# Mutating a minibinder against 6565_t:CDS:1

The target is the eukaryotic protein 6565_t:CDS:1.

Target sequence: MASQHVPFDPPAFLSLLIGASLVSFELYLDLFPEYQPPPVAALREFVGPDVCRGITYFVIVVHSLETLYVVKVLRSRGESDWKNILMWVVASLCLGLFGTYKLFKKTEDKTKKVE

Starting binder: GEERAEAIIKIATIMATAAEKIVEMTDGDPAITFVAYPFIISMYLFSVGEILDDDDDDDDDEEDEEVLKEVLEIEFIKVYILVKFLKIIKKNN

Co-folded model of the target and the binder:
Amino acid sequence: MASQHVPFDPPAFLSLLIGASLVSFELYLDLFPEYQPPPVAALREFVGPDVCRGITYFVIVVHSLETLYVVKVLRSRGESDWKNILMWVVASLCLGLFGTYKLFKKTEDKTKKVE
Amino acid sequence: GEERAEAIIKIATIMATAAEKIVEMTDGDPAITFVAYPFIISMYLFSVGEILDDDDDDDDDEEDEEVLKEVLEIEFIKVYILVKFLKIIKKNN
């Protein structure tokens, strides 16, 4: 199969920034209780440590499954540039389908472009 | 144009319906409700941002709207499952 390029096509910048910030802050909230100033520690206590852990588990599992699917799709299309695959993986880990949905739209775009 | 405004209104309606269902599922639990709102707001802002950005020079808005709508439905299901999961976690404590 001839290699094809599936260039990384990012979501809107605001969506990327919000999604990445929320995931990063949630992971910080759950995983690093010893390094939290008083207002952050109070937020963690309000949400509850068990809820924080549950969100972390959910995020890791769901985004990992979506990332595996994204990698499977990229490989099936012949993408072999690991740098480009990594860009899609990072988007999938941060935003799930919101970061990677452009990979799946426009299968017809690739067909149109080929004509 | 008019087609973009219709798409934004359609998505806002879907998001409002989804948000209502998700908030009802929290049973008024303040921590779960607090966690659910950022996901709902992020889904809405993401959708609006993609519709507005995608309109610069492309006539394929209908196909983009359909894919985006499917993504939002999938994301709603994920948030729905998250809320149920968190309720189980809190009840087991």

All structures and binding outcomes here are computed predictions, not laboratory measurements.

## Aspartate 59 to proline, aspartate 64 to glutamate, valine 67 to isoleucine

With these binder mutations, predicted binding is stronger. On helix 3, the larger Ile67 keeps valine's contact with target Lys105 and also reaches Tyr101 and Phe104, plausibly burying more nonpolar surface. Binder Glu64 rests against target Lys102, giving up aspartate's salt bridge to Lys105, while loop position 59 makes no lasting contact before or after. No single mutation can take the credit, and the candidate becomes the parent sequence.

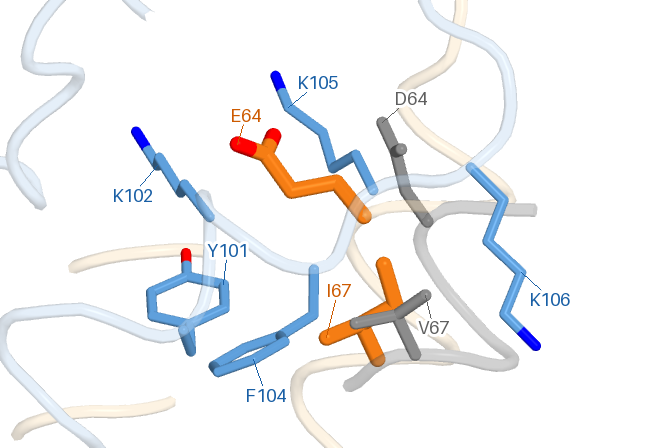
Aspartate 64 to glutamate and valine 67 to isoleucine, with old side chains in gray, new ones in orange, and target Tyr101, Lys102, Phe104 and Lys105 in blue. Throughout, dashed lines are the polar contacts of just the one model drawn; the description keeps to bonds found in a majority of the models.

## Glutamate 50 to aspartate, isoleucine 89 to phenylalanine, asparagine 93 to glutamine

Computed binding goes down sharply, and the candidate is dropped. No reliable complex emerges, so only the parent sequence offers clues. Its Glu50, on helix 2, hydrogen bonds to target Ser15, Tyr101 and the Ala12 backbone and forms a salt bridge with Lys102. A shorter aspartate may not reach these partners. The other mutations could also matter, since both alter residues that meet target Asp50.

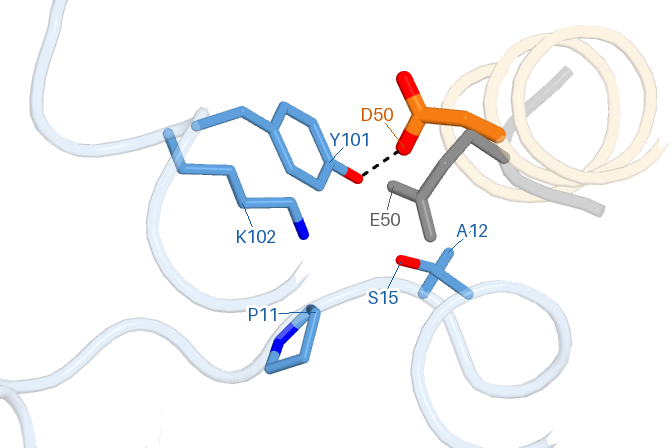
Glutamate 50 to aspartate, with target Pro11, Ala12, Ser15, Tyr101 and Lys102.

## Phenylalanine 34 to histidine, isoleucine 67 to proline, isoleucine 89 to leucine

Predicted binding is weaker, so the parent sequence stays. On helix 2, the more polar His34 retains target Phe46 but loses Leu43 and Val47. Binder Pro67 loses target Tyr101 and may strain helix 3. Farther along, Leu89 only grazes target Asp50, and binder Asn93 no longer hydrogen bonds to it. Any of these losses could contribute.

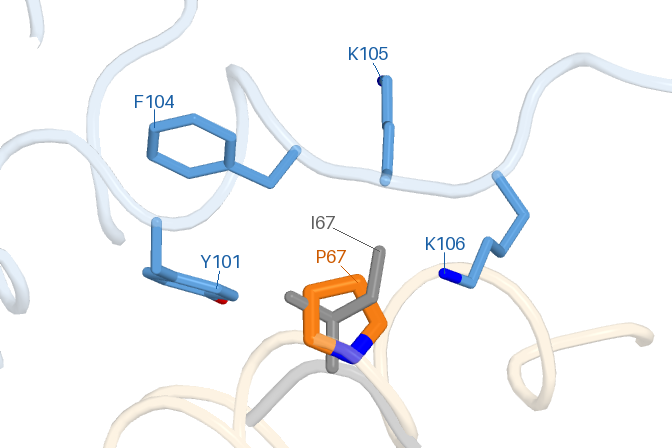
Isoleucine 67 to proline, with target Tyr101, Phe104, Lys105 and Lys106.

## Serine 47 to alanine

Computed binding is essentially unchanged, and the mutation is not kept. Neither side chain at this helix 2 position holds a contact with the target, so removing the hydroxyl appears to matter little.

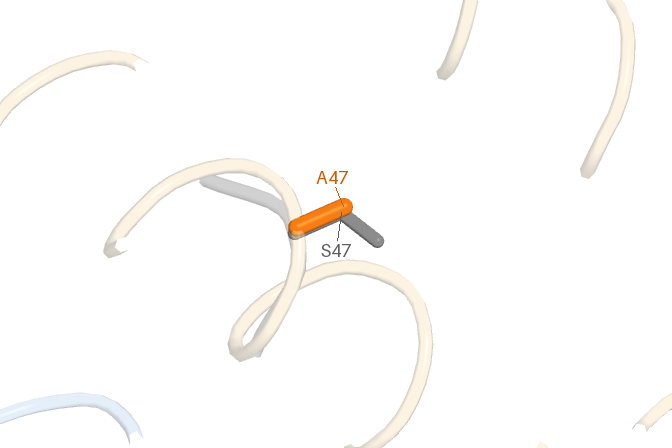
Serine 47 to alanine, with no target residue near enough to draw.

## Glutamate 50 to glutamine, glutamate 63 to asparagine, glutamate 75 to lysine

This candidate has much weaker predicted binding and is discarded. Its placement on the target is uncertain. Glutamine cannot keep binder Glu50's salt bridge to target Lys102, and asparagine may miss binder Glu63's hydrogen bond to the target Lys106 backbone. Replacing binder Glu75 removes a like charge near target Glu66, but any benefit is hidden in the combination.

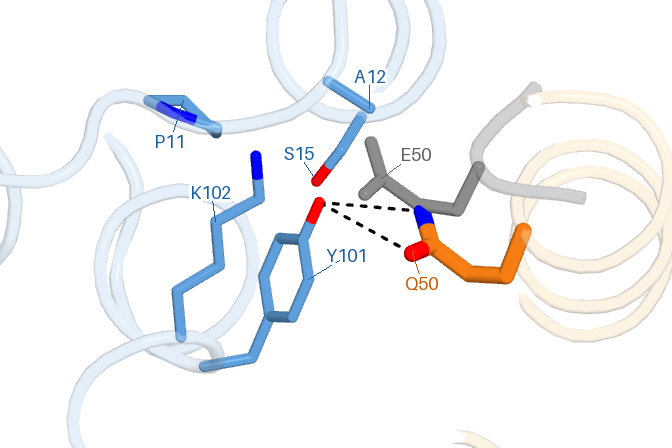
Glutamate 50 to glutamine, with target Ala12, Ser15, Tyr101 and Lys102.

## Alanine 31 to tyrosine, glutamate 64 to glutamine, glutamate 75 to asparagine

Computed binding falls steeply, leaving the parent sequence in place. No dependable bound structure is found. On helix 2, Ala31 sits against target Val47, where a tyrosine ring may lack room. The helix 3 mutations alter residues touching target Lys102 and Phe98, so the cause remains open.

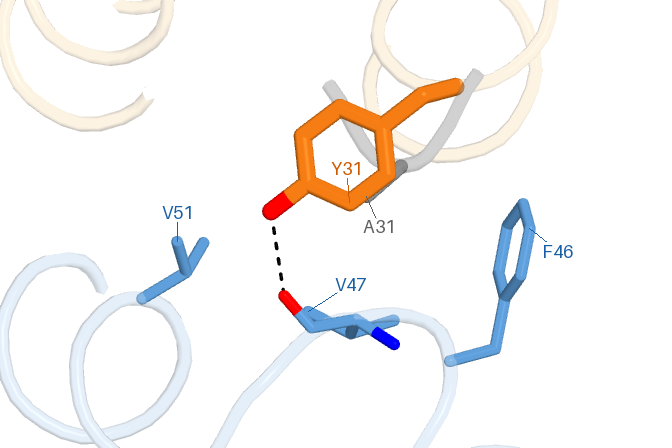
Alanine 31 to tyrosine, with target Phe46, Val47 and Val51.

## Phenylalanine 46 to isoleucine

Predicted binding holds about level, and the candidate is set aside. On helix 2, the phenylalanine touches target Pro11, Ser15 and Phe98. Isoleucine gives up Pro11 and a backbone hydrogen bond to Ser15, but reaches the nonpolar Ile18 and Leu95. Helix 3 also sheds some packing, and the gains and losses seem to cancel.

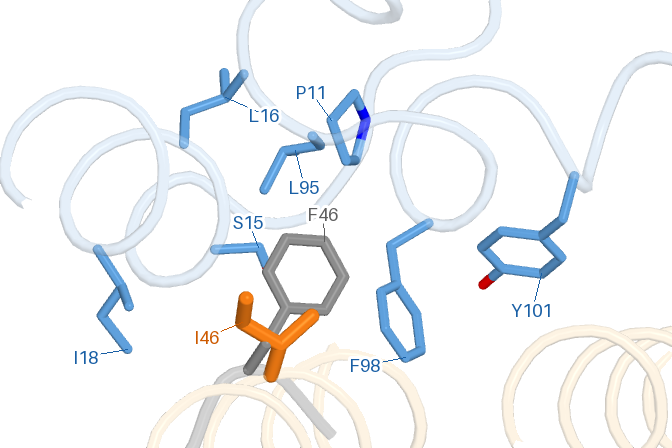
Phenylalanine 46 to isoleucine, with target Pro11, Ser15, Ile18, Leu95 and Phe98.

## Phenylalanine 46 to leucine

Here computed binding goes down, and the parent sequence stands. Leucine meets target Phe98 and Tyr101, losing Pro11 and Ser15 without reaching Ile18 or Leu95. Binder Glu50 gains a salt bridge to target Lys105 but loses its hydrogen bond to the Ala12 backbone. Since leucine and isoleucine are isomers, shape probably matters here as well as hydrophobicity.

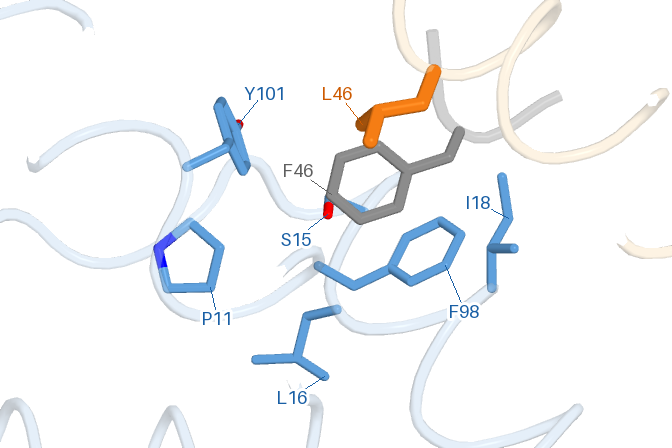
Phenylalanine 46 to leucine, with target Pro11, Ser15, Phe98 and Tyr101.

## Glycine 49 to leucine

The mutation gives weaker predicted binding and is not retained. This helix 2 glycine only brushes target Ala12, Leu14 and Ser15. Leucine makes a firmer contact with Leu14, but binder Met43 loses target Phe98, and binder Phe46 loses Pro11 and its backbone hydrogen bond to Ser15. The branched nonpolar side chain may push its neighbors out of position.

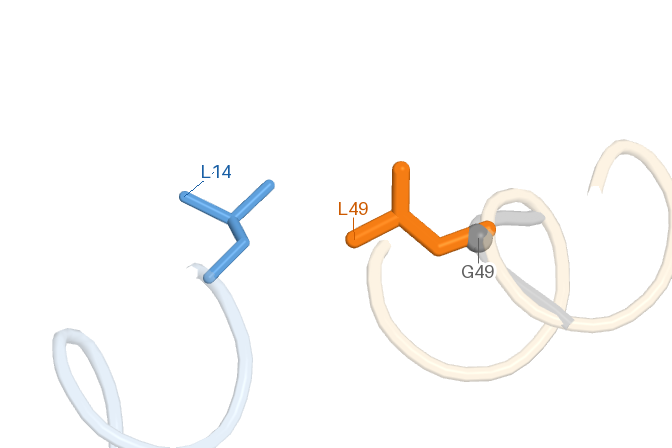
Glycine 49 to leucine beside target Leu14, with the old binder overlaid on the new pose.

## Phenylalanine 34 to leucine, phenylalanine 39 to tyrosine, leucine 86 to tryptophan

Computed binding goes far down, and the candidate is abandoned with no trustworthy pose. In the parent sequence, Leu86 on helix 3 fits against target Val51, Gly54 and Ile55, where tryptophan may be too bulky. On helix 2, Phe34 and Phe39 also lie on nonpolar target surface, which a smaller or more polar replacement might cover less well.

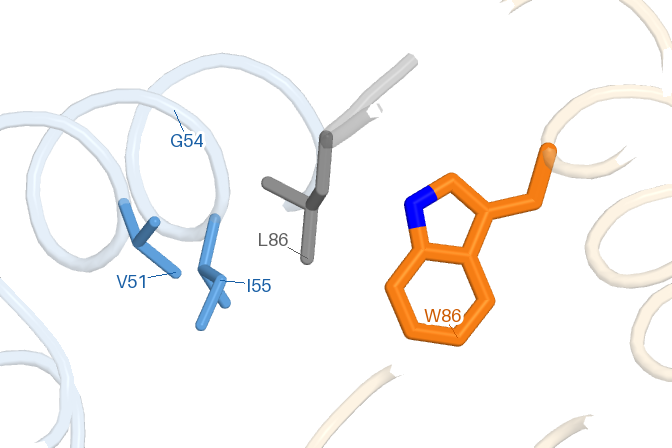
Leucine 86 to tryptophan, overlaid on the parent sequence's pose, with target Val51, Gly54 and Ile55.

## Proline 38 to asparagine, methionine 43 to arginine, glutamate 63 to threonine

Predicted binding is much weaker, so nothing carries forward. The complex cannot be modelled reliably. The helix 2 mutations put polar groups near target Leu22 and Phe98, while threonine removes a negative charge beside target Lys105 and Lys106 and may not reach the Lys106 backbone. These effects cannot be separated.

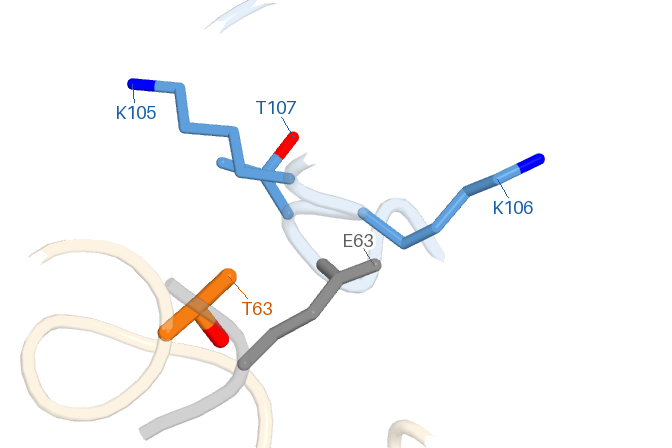
Glutamate 63 to threonine, with target Lys105, Lys106 and Thr107.

## Proline 38 to phenylalanine

Computed binding goes up markedly, making this candidate the parent sequence. Proline only skims target Leu22, whereas the phenylalanine ring lies against it. Covering this nonpolar side chain likely helps, and replacing proline may also steady helix 2. The gain comes despite binder Val35 losing contact with target Val47.

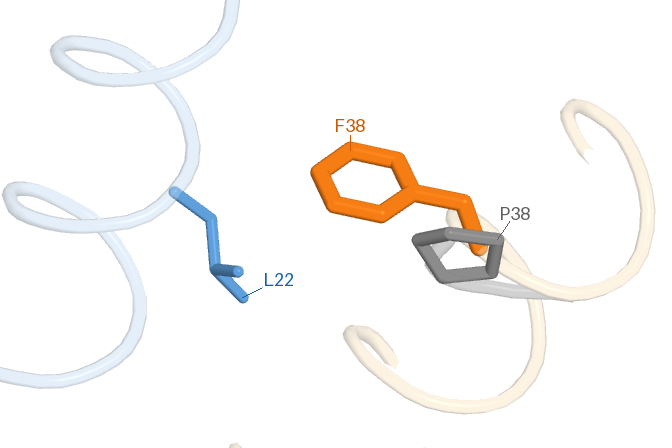
Proline 38 to phenylalanine, with target Leu22.

## Phenylalanine 34 to tyrosine, phenylalanine 39 to methionine, leucine 68 to serine

Together these mutations make predicted binding weaker and are rejected. Binder Tyr34 preserves phenylalanine's contacts, but Met39 loses target Ile55, and the small, polar Ser68 on helix 3 loses target Phe98 and Tyr101. Binder Glu63 also loses its hydrogen bond to the target Lys106 backbone. Reduced nonpolar packing is a plausible cause.

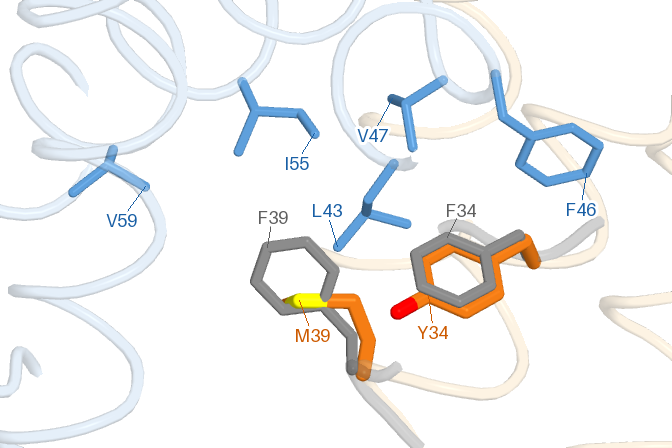
Phenylalanine 34 to tyrosine and phenylalanine 39 to methionine, with target Leu43, Phe46, Val47 and Ile55.

## Serine 47 to alanine, with Phe38 present

Computed binding barely moves, and serine stays. Binder position 47 still has no persistent partner on the target. Binder Ser42 picks up a contact with target Leu22, to no evident benefit.

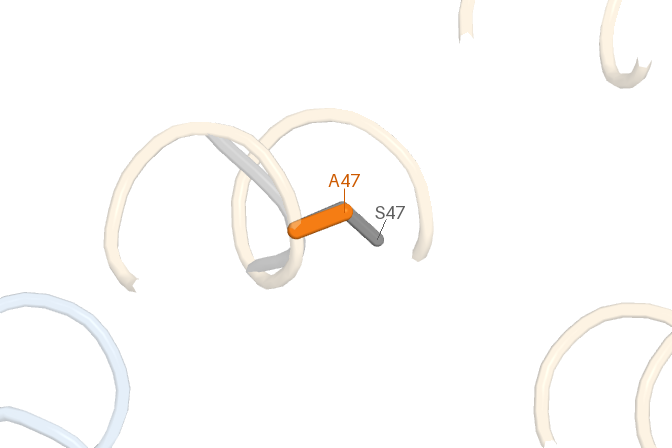
Serine 47 to alanine, with no target residue within drawing range.

## Proline 30 to alanine, phenylalanine 34 to leucine, methionine 43 to glutamine

Predicted binding is about the same, and the parent sequence is retained. Along helix 2, Ala30 still meets target Phe46, and Gln43 still meets target Phe98. Binder Leu34 keeps target Phe46 but loses Leu43 and Val47, so a ring at position 34 appears dispensable, at least in this combination.

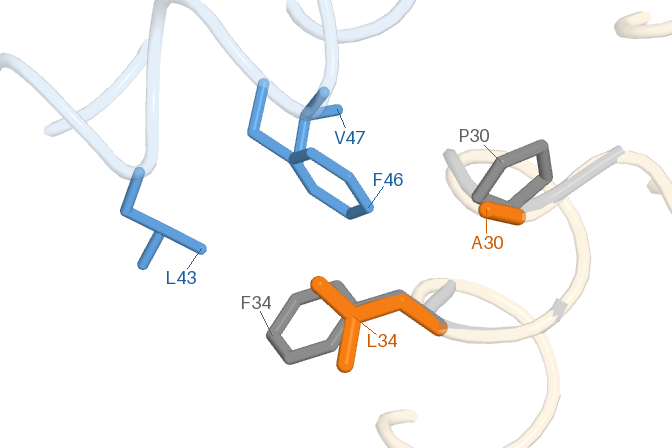
Phenylalanine 34 to leucine and proline 30 to alanine, with target Leu43, Phe46 and Val47.

## Methionine 43 to lysine, phenylalanine 46 to isoleucine, glycine 49 to asparagine

This helix 2 combination yields stronger predicted binding and becomes the parent sequence. Binder Lys43 keeps the contact with target Phe98, perhaps through its hydrocarbon stem, and Ile46 trades target Pro11 and Ser15 for Ile18 and Leu95. Binder Asn49 touches target Leu14 and hydrogen bonds to Ser15, which leucine's side chain could not do. That bond may offset the backbone bonds to Ser15 lost at binder positions 46 and 50. Isoleucine alone made little difference in an earlier background, but the source of this gain is not isolated.

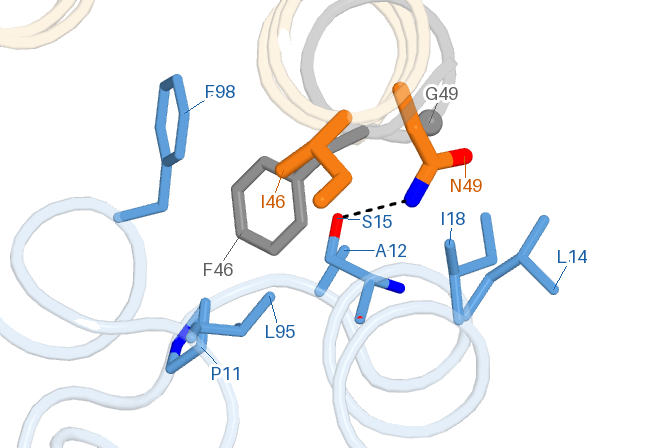
Phenylalanine 46 to isoleucine and glycine 49 to asparagine, with target Leu14, Ser15, Ile18, Leu95 and Phe98.

## Serine 47 to alanine, leucine 52 to glutamate, aspartate 55 to glutamate

Computed binding stays much as it was, and the mutations are not adopted. Binder Ala47 now rests on target Phe98, which serine only grazes, with no clear payoff. Position 52 on helix 2 and loop position 55 have no stable target contacts either way.

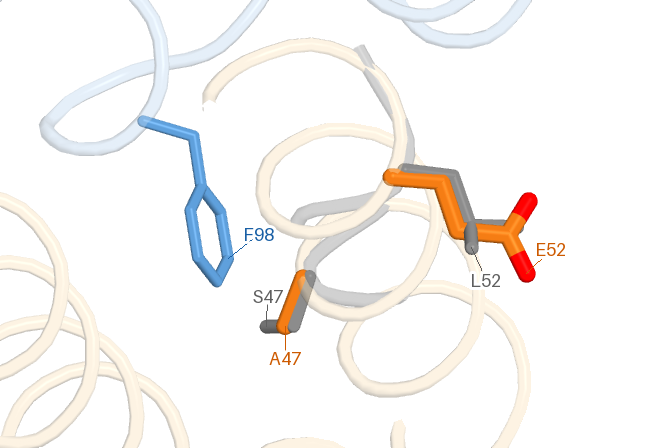
Serine 47 to alanine and leucine 52 to glutamate, with target Phe98.

## The final sequence

The best design carries Phe38, Lys43, Ile46, Asn49, Pro59, Glu64 and Ile67. Its interface is modelled with confidence, and its predicted binding is much stronger than the starting binder's.

Final binder: GEERAEAIIKIATIMATAAEKIVEMTDGDPAITFVAYFFIISKYLISVNEILDDDDDDPDDEEEEEILKEVLEIEFIKVYILVKFLKIIKKNN

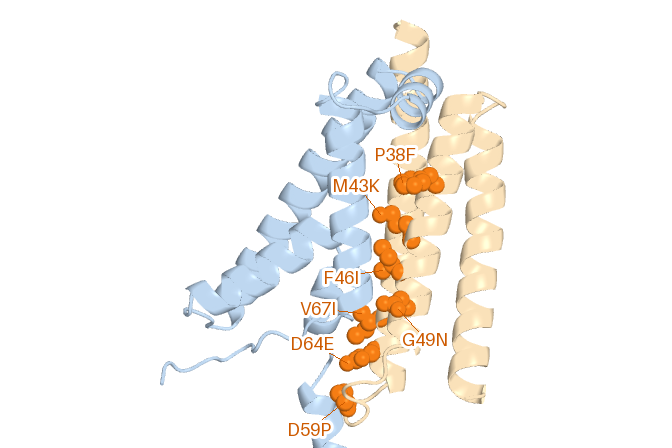
The final complex, with the target in pale blue, the binder in pale orange and mutated side chains as orange spheres.

## What this target wants from a binder

The predictions favor broad nonpolar packing from binder helices 2 and 3. The clearest gain is phenylalanine at binder position 38, against target Leu22. At position 46, isoleucine or phenylalanine suits the surface around target Phe98. Grouped mutations give less direct support for binder Phe39 and Leu86 against target Ile55, and for Ile67 and Leu68 against target Tyr101.

Among polar contacts, the predictions favor keeping binder Glu50 beside target Ala12, Ser15 and Tyr101, and Glu63 beside target Lys105 and Lys106, although neither is tested alone. Asparagine at binder position 49 offers target Ser15 a hydrogen bond. Binder position 47 accepts serine or alanine, and position 43 accepts methionine, glutamine or lysine in the combinations tried.

The predictions argue against leucine at binder positions 46 and 49. More tentatively, they discourage large rings at 31 and 86, proline at 67 and serine at 68.